Client: What is the target, and where is its site?

Consultant: It is a DUF924 domain-containing protein from Euplotes crassus. The site spans helices and loops, mixing aromatic and charged side chains. All structures and binding effects here are predicted, not measured.

Client: The target sequence is: MDSEATIPEKIKGVLETWYKGYDRDSPGGKEEFDRWFNASSEYDQELTEKHQKDLEEVVADEGQSWSEHEDGRLAAIILIDQMSRNIYRGTSKAFENDHIGLKLAKEYVDSGDWENAKFLDKQFILLPFEHQEDVKVAQECVELGEKFQEMYKCRNCKWTDGNCITFVEYAKKHVDILEKFGRYPHRNKALCRECTEEEIEYLKTAETFNQNK

The starting 94-residue minibinder is: FVLSLPTSSGVVSVSLDALDKVNISSLSPEEQFFYQQVFMNLWILEKMESGDDDDDNFYGGGLSEEQKEELMKEIEKFLEENADDIEELLKKAE

Structure prediction before any mutation:
Amino acid sequence: MDSEATIPEKIKGVLETWYKGYDRDSPGGKEEFDRWFNASSEYDQELTEKHQKDLEEVVADEGQSWSEHEDGRLAAIILIDQMSRNIYRGTSKAFENDHIGLKLAKEYVDSGDWENAKFLDKQFILLPFEHQEDVKVAQECVELGEKFQEMYKCRNCKWTDGNCITFVEYAKKHVDILEKFGRYPHRNKALCRECTEEEIEYLKTAETFNQNK
Amino acid sequence: FVLSLPTSSGVVSVSLDALDKVNISSLSPEEQFFYQQVFMNLWILEKMESGDDDDDNFYGGGLSEEQKEELMKEIEKFLEENADDIEELLKKAE
Repeated sequence: MDSEATIPEKIKGVLETWYKGYDRDSPGGKEEFDRWFNASSEYDQELTEKHQKDLEEVVADEGQSWSEHEDGRLAAIILIDQMSRNIYRGTSKAFENDHIGLKLAKEYVDSGDWENAKFLDKQFILLPFEHQEDVKVAQECVELGEKFQEMYKCRNCKWTDGNCITFVEYAKKHVDILEKFGRYPHRNKALCRECTEEEIEYLKTAETFNQNK
Repeated sequence: FVLSLPTSSGVVSVSLDALDKVNISSLSPEEQFFYQQVFMNLWILEKMESGDDDDDNFYGGGLSEEQKEELMKEIEKFLEENADDIEELLKKAE
């Protein structure tokens, strides 16, 4: 064990790398979304260099040591569910600990701490539910997303009145995938899983487009 | 990437750059939630138009071409139905 950094210091380091000091009670902007979701080899390398050991430490005891500290479960969830996908991009290792991320996320929800989490933190805590290849867990993601939406829906708030597409609609589309296939076909290559004929049809548009160029 | 949406007063031009100019700290929590839904959906629409939409980190990743086409229509409908409110939101730019 590295005796120079304490667990609370490591937690702060993870959150600083992920949020870059951005106000977690505010919606993300373009810089934040691009960093989090627009696959960058530079950011993947930064996460690998700074946090691969943190990810290994959290996986080794299923986040128990970190969970004893403020923001520890949040940092562990981000490491396992998000940073693993950057650090191990394109390999099965990106997904192999998703069940640990889900377990920690369920603890957040069951304790009531999720309902009081900061705006951006709430969303990252829910992603493990969507990422599990289990239709019941994906349906829980829909239900929690509806709860999140209702927290901001007030009796006089016109901004959320009417037809509002939230992360809930995206969660429902993932439920549809799992109801049809029982798994996420887009992961088959990274997981070395043979596609069924229906999964090939589901995936084929991007491959066909590239062949015609 | 810029969308022109009909509003009750004319037309509003919406883009990620225009949304980034909104003074988020001046928004109520409900307005911030709406801002995020507009921002997220426009960001996704831009990614789908460019063909760069397969990141597993994001909850919009892994969709079929049919689901993407359906989602794009739903996003355009959402933006069109809320165009007056989006125009009001953009007036809060600094």

What do Q36Y and F39S do in the binder's second helix?

Consultant: The variant ranks higher and becomes the best design so far. Tyr36 keeps glutamine's packing against target Pro27 and Phe119 and adds a hydrogen bond to Gln123, while Ser39 gives up most of phenylalanine's packing. Tyrosine's reach and hydroxyl may explain the gain, though neither substitution is isolated.

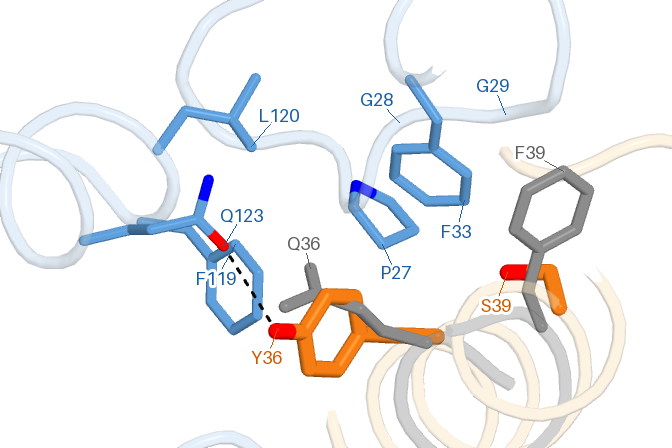
Q36Y and F39S near target Pro27, Phe33, Phe119 and Gln123, with old side chains gray, new ones orange and target residues blue. Throughout, dashed lines are the polar contacts of just the one model drawn; the text goes by what most predictions agree on, which may be fewer bonds.

Client: Building on that, what about F34Q, D55F and L89F?

Consultant: Predicted affinity falls. In the binder's long loop, Phe55 loses aspartate's salt bridge to target Arg89 and its backbone hydrogen bonds, which a phenyl ring cannot replace. Binder Gln34 gains a hydrogen bond to target Trp159, but Phe89 loses contact with that tryptophan.

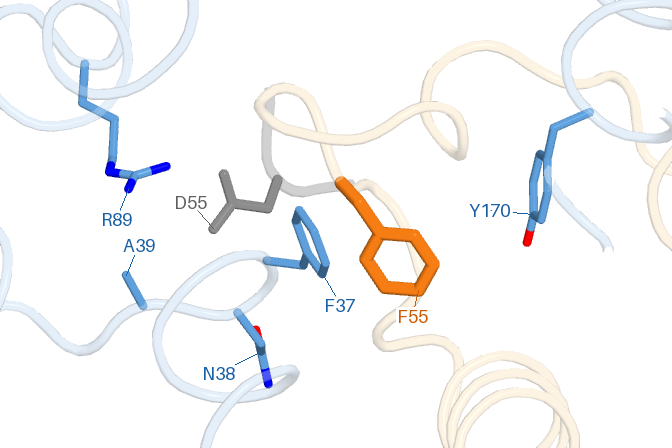
D55F near target Phe37, Asn38, Ala39 and Arg89.

Client: And Y36H, G60L and L71I?

Consultant: This variant ranks far lower. Binder His36 hydrogen-bonds to target Tyr22 but abandons Phe119 and Gln123, perhaps because it is shorter. Leu60 in the loop and Ile71 in the third helix both add contacts, evidently without compensating.

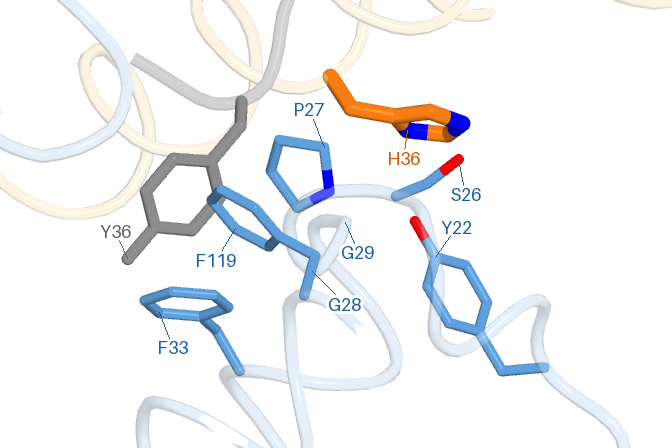
Y36H near target Tyr22, Pro27 and Phe119.

Client: How do G61A and E74I fare?

Consultant: The ranking is about unchanged, so neither is kept. Binder Ala61 preserves the backbone hydrogen bond to target His174. In the third helix, Ile74 removes a like-charge pairing with target Glu169 but loses packing on Ile165; those effects may cancel.

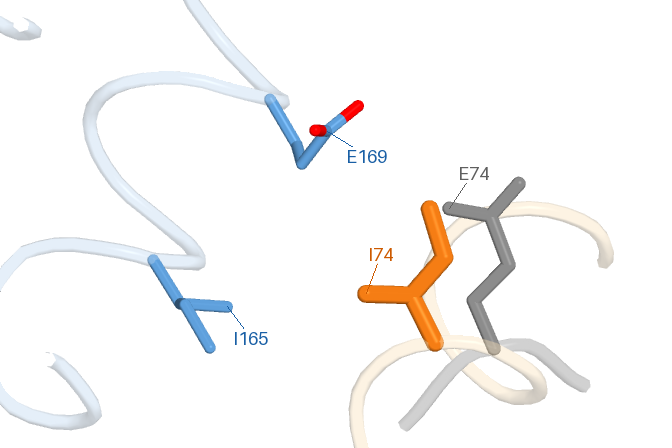
E74I near target Ile165 and Glu169.

Client: What about E31Y, L63M and S64Q?

Consultant: The modelled interface deteriorates sharply. In the binder's loop, Met63 loses leucine's contact with target His174, and the pose shifts. Binder Tyr31 and Gln64 retain their respective partners, Trp159 and Tyr202, so these contacts explain little of the drop.

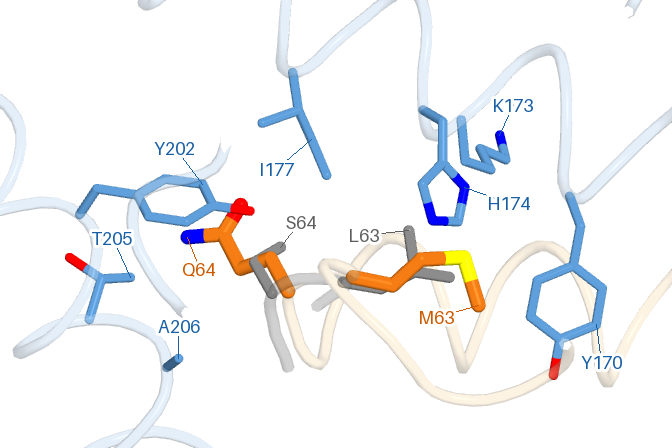
L63M and S64Q near target Tyr170, Lys173, His174 and Tyr202.

Client: What happens with D52N, N57F and F58Y in that loop?

Consultant: The variant is expected to be a much weaker binder. Asn57's amide hydrogen-bonds to target Gln82 and Asn86; phenylalanine cannot, and only rests on Phe37. That loss plausibly outweighs binder Tyr58's extra packing. Asn52 stays peripheral, and the pose moves.

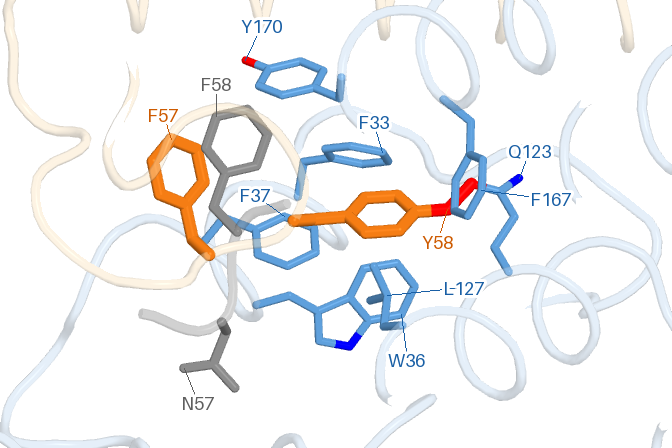
N57F and F58Y near target Phe33, Phe37 and Leu127.

Client: And F33M, D52L and K92W?

Consultant: It ranks lower. Binder Met33, in the second helix, keeps target Phe119 and Tyr152 but trades Gln149 and Thr160 for Phe148. A flat ring may suit this aromatic patch better than a flexible chain. Neither Leu52 nor Trp92 holds a target contact.

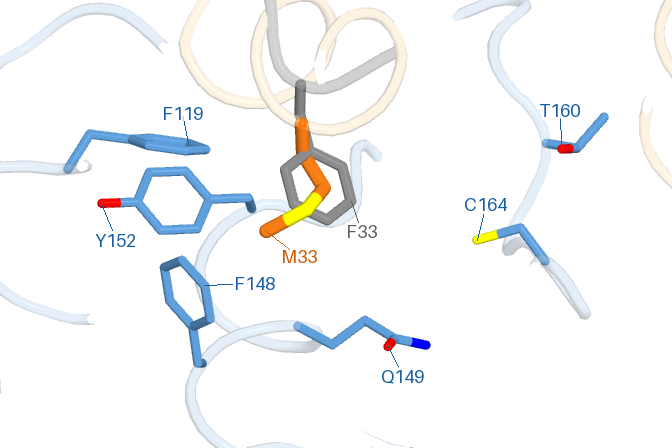
F33M near target Phe119, Phe148, Gln149 and Tyr152.

Client: What do M48S and D56S do?

Consultant: Predicted affinity stays about level, and neither carries forward. Binder Met48 only grazes the target to begin with. In the loop, Ser56 still touches target Arg85 but loses the backbone hydrogen bond to it and the packing on Phe95, suggesting some tolerance here.

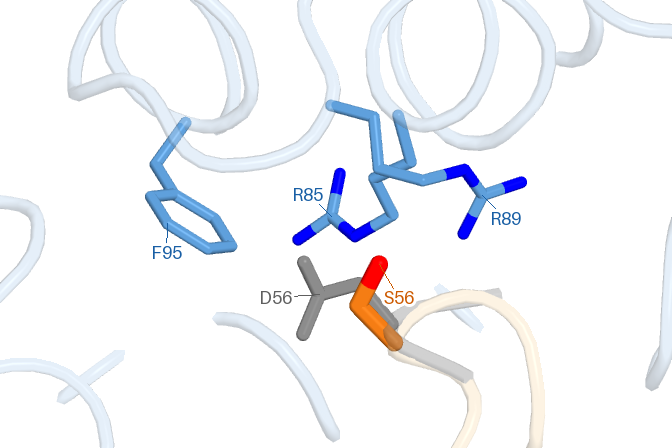
D56S near target Arg85, Arg89 and Phe95.

Client: How about F34W, D56A and F58W?

Consultant: The modelled interface deteriorates. Binder Trp34 and Ala56 preserve the earlier contacts, and Trp58 adds target Tyr170 to Phe37. The pose shifts, possibly to accommodate the larger rings, but the contacts offer no clear cause.

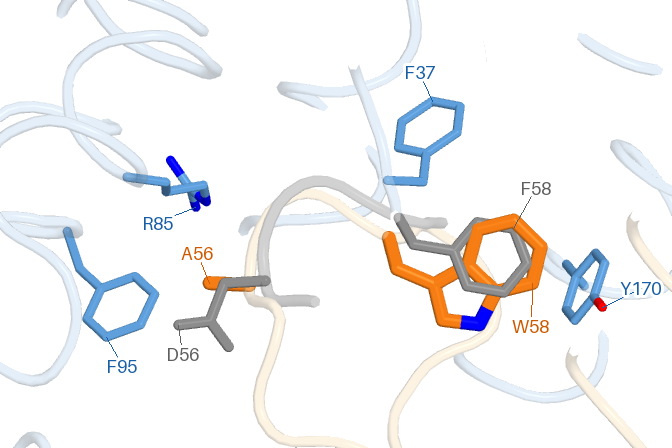
D56A and F58W near target Phe37, Arg85, Phe95 and Tyr170.

Client: And D20F, E31L and F34Y?

Consultant: Predicted affinity falls steeply. Binder Leu31 and Tyr34 still lie against target Trp159, while Phe20, in the first helix, loses only a glancing contact with Lys30. Such small changes leave the size of the fall unexplained.

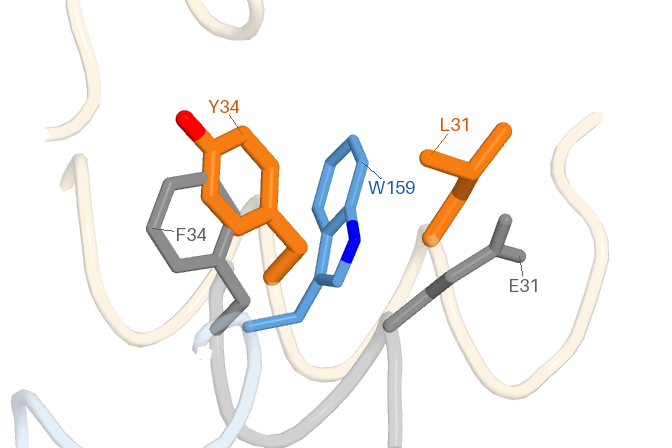
F34Y and E31L beside target Trp159.

Client: What about I24E, E66L and E70N?

Consultant: A weaker binder is expected. Glu24, in a binder loop, loses isoleucine's nonpolar contact with target Pro27. In the third helix, neutral Asn70 forfeits the salt bridge to target Lys173. Either could matter, and the pose shifts. Position 66 stays off the interface.

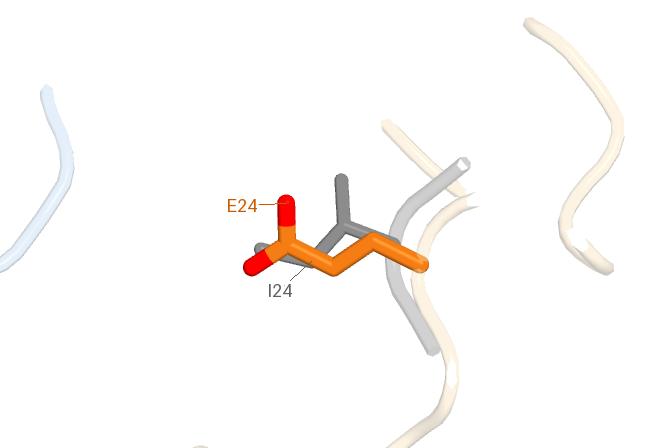
I24E, with the old binder laid onto the new pose and no target residue close enough to draw.

Client: How do F58Y, E70K and E88S compare?

Consultant: Together they rank far lower. Binder Lys70 replaces the salt-bridge partner of target Lys173 with a like charge, which is probably unfavorable. Ser88 loses target Trp159, and although Tyr58 gains Tyr170, the pose again moves.

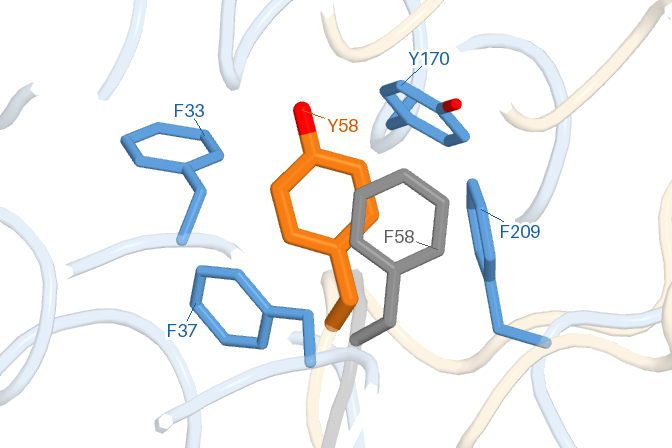
F58Y near target Phe33, Phe37 and Tyr170.

Client: And E65A with L89N, at opposite ends of the third helix?

Consultant: Predicted affinity falls. Binder Ala65 swaps target Ala206 for Thr205 and keeps Phe209. Polar Asn89 loses leucine's packing on target Trp159, a plausible cost, and the pose shifts.

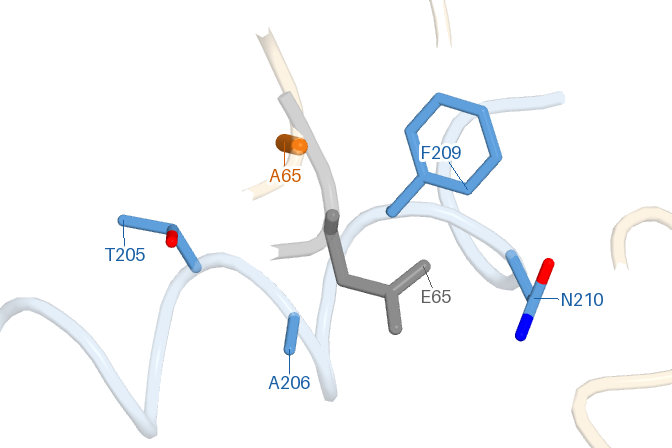
E65A near target Thr205, Ala206 and Phe209.

Client: What about L16F, L71A and F78W?

Consultant: The modelled interface improves, making this the best design so far. Phe16, in the binder's first helix, still rests on target Lys30. In the third, Ala71 keeps Tyr170 but releases Lys173, while Trp78 moves from Cys164 to Asn163. Binder Asn57 and Gln67 gain hydrogen bonds to Gln82 and Tyr202. The smaller alanine may let the helix settle, but credit belongs to the combination.

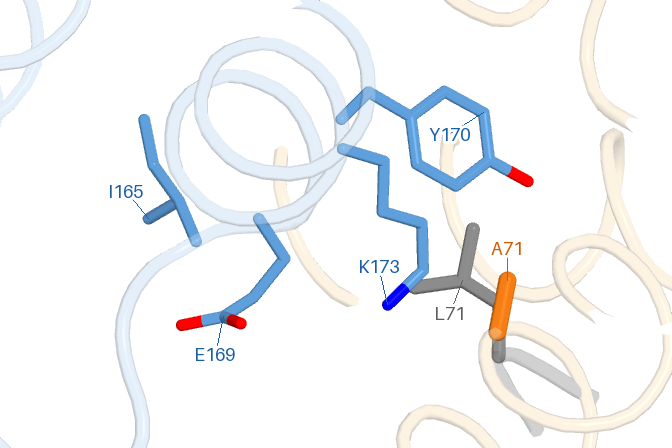
L71A near target Glu169, Tyr170 and Lys173.

Client: From there, what do F34L and D55S do?

Consultant: The variant ranks lower. Binder Leu34 still contacts target Trp159. Ser55 hydrogen-bonds to the backbone of target Phe37 but loses Asn38, Ala39 and the Arg89 salt bridge. As with D55F, the missing negative charge is a likely contributor.

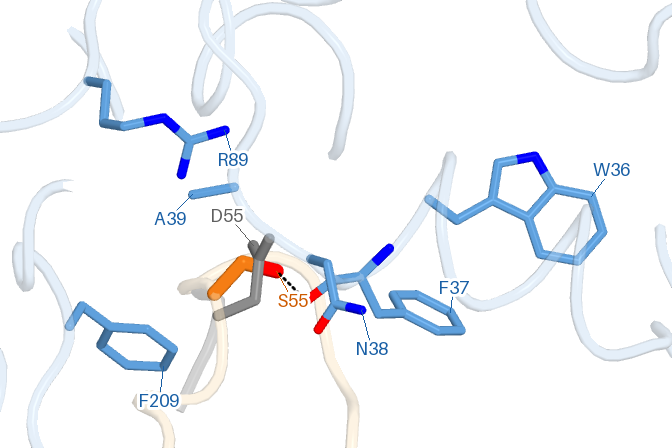
D55S near target Phe37, Asn38, Ala39 and Arg89.

Client: Which design is best overall?

Consultant: The one carrying Q36Y, F39S, L16F, L71A and F78W. It ranks far higher than the start, with a confidently predicted interface.

Its sequence is: FVLSLPTSSGVVSVSFDALDKVNISSLSPEEQFFYYQVSMNLWILEKMESGDDDDDNFYGGGLSEEQKEEAMKEIEKWLEENADDIEELLKKAE

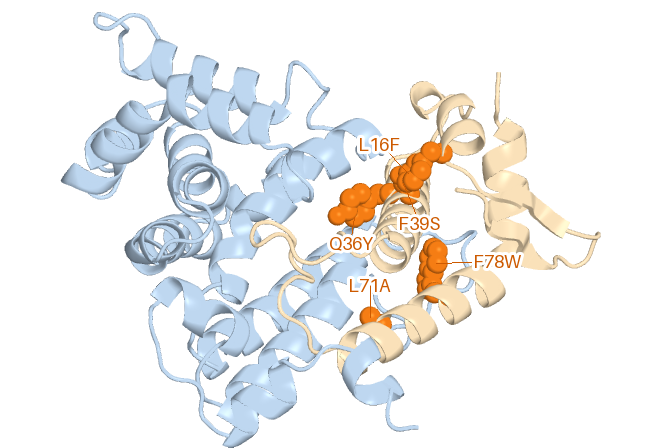
The final complex, with the target pale blue, the binder pale orange and side chains that differ from the start as orange spheres.

Client: So what does this target want from a binder?

Consultant: The predictions favor aromatic packing supported by well-placed polar groups, though grouped substitutions leave individual roles uncertain. On the binder's second helix, that means Phe33 against target Phe119 and Tyr152, Phe34 against Trp159, and Tyr36 reaching Gln123. Met40 and Trp43 cover target Phe33 and Phe37, while a small Ser39 is tolerated.

In the binder's loop, they favor acidic Asp55 facing target Arg89, Asn57's amide meeting Gln82 and Asn86, and Phe58, Tyr59 and Leu63 packing around Tyr170. In the third helix, acidic Glu70 suits target Lys173, and small Ala71 accompanies bulky Trp78 in the best combination.

Avoid removing the charge at binder positions 55 and 70, replacing Asn57 with a nonpolar ring, or enlarging Phe58. Every variant doing so ranks lower, even when it gains contacts.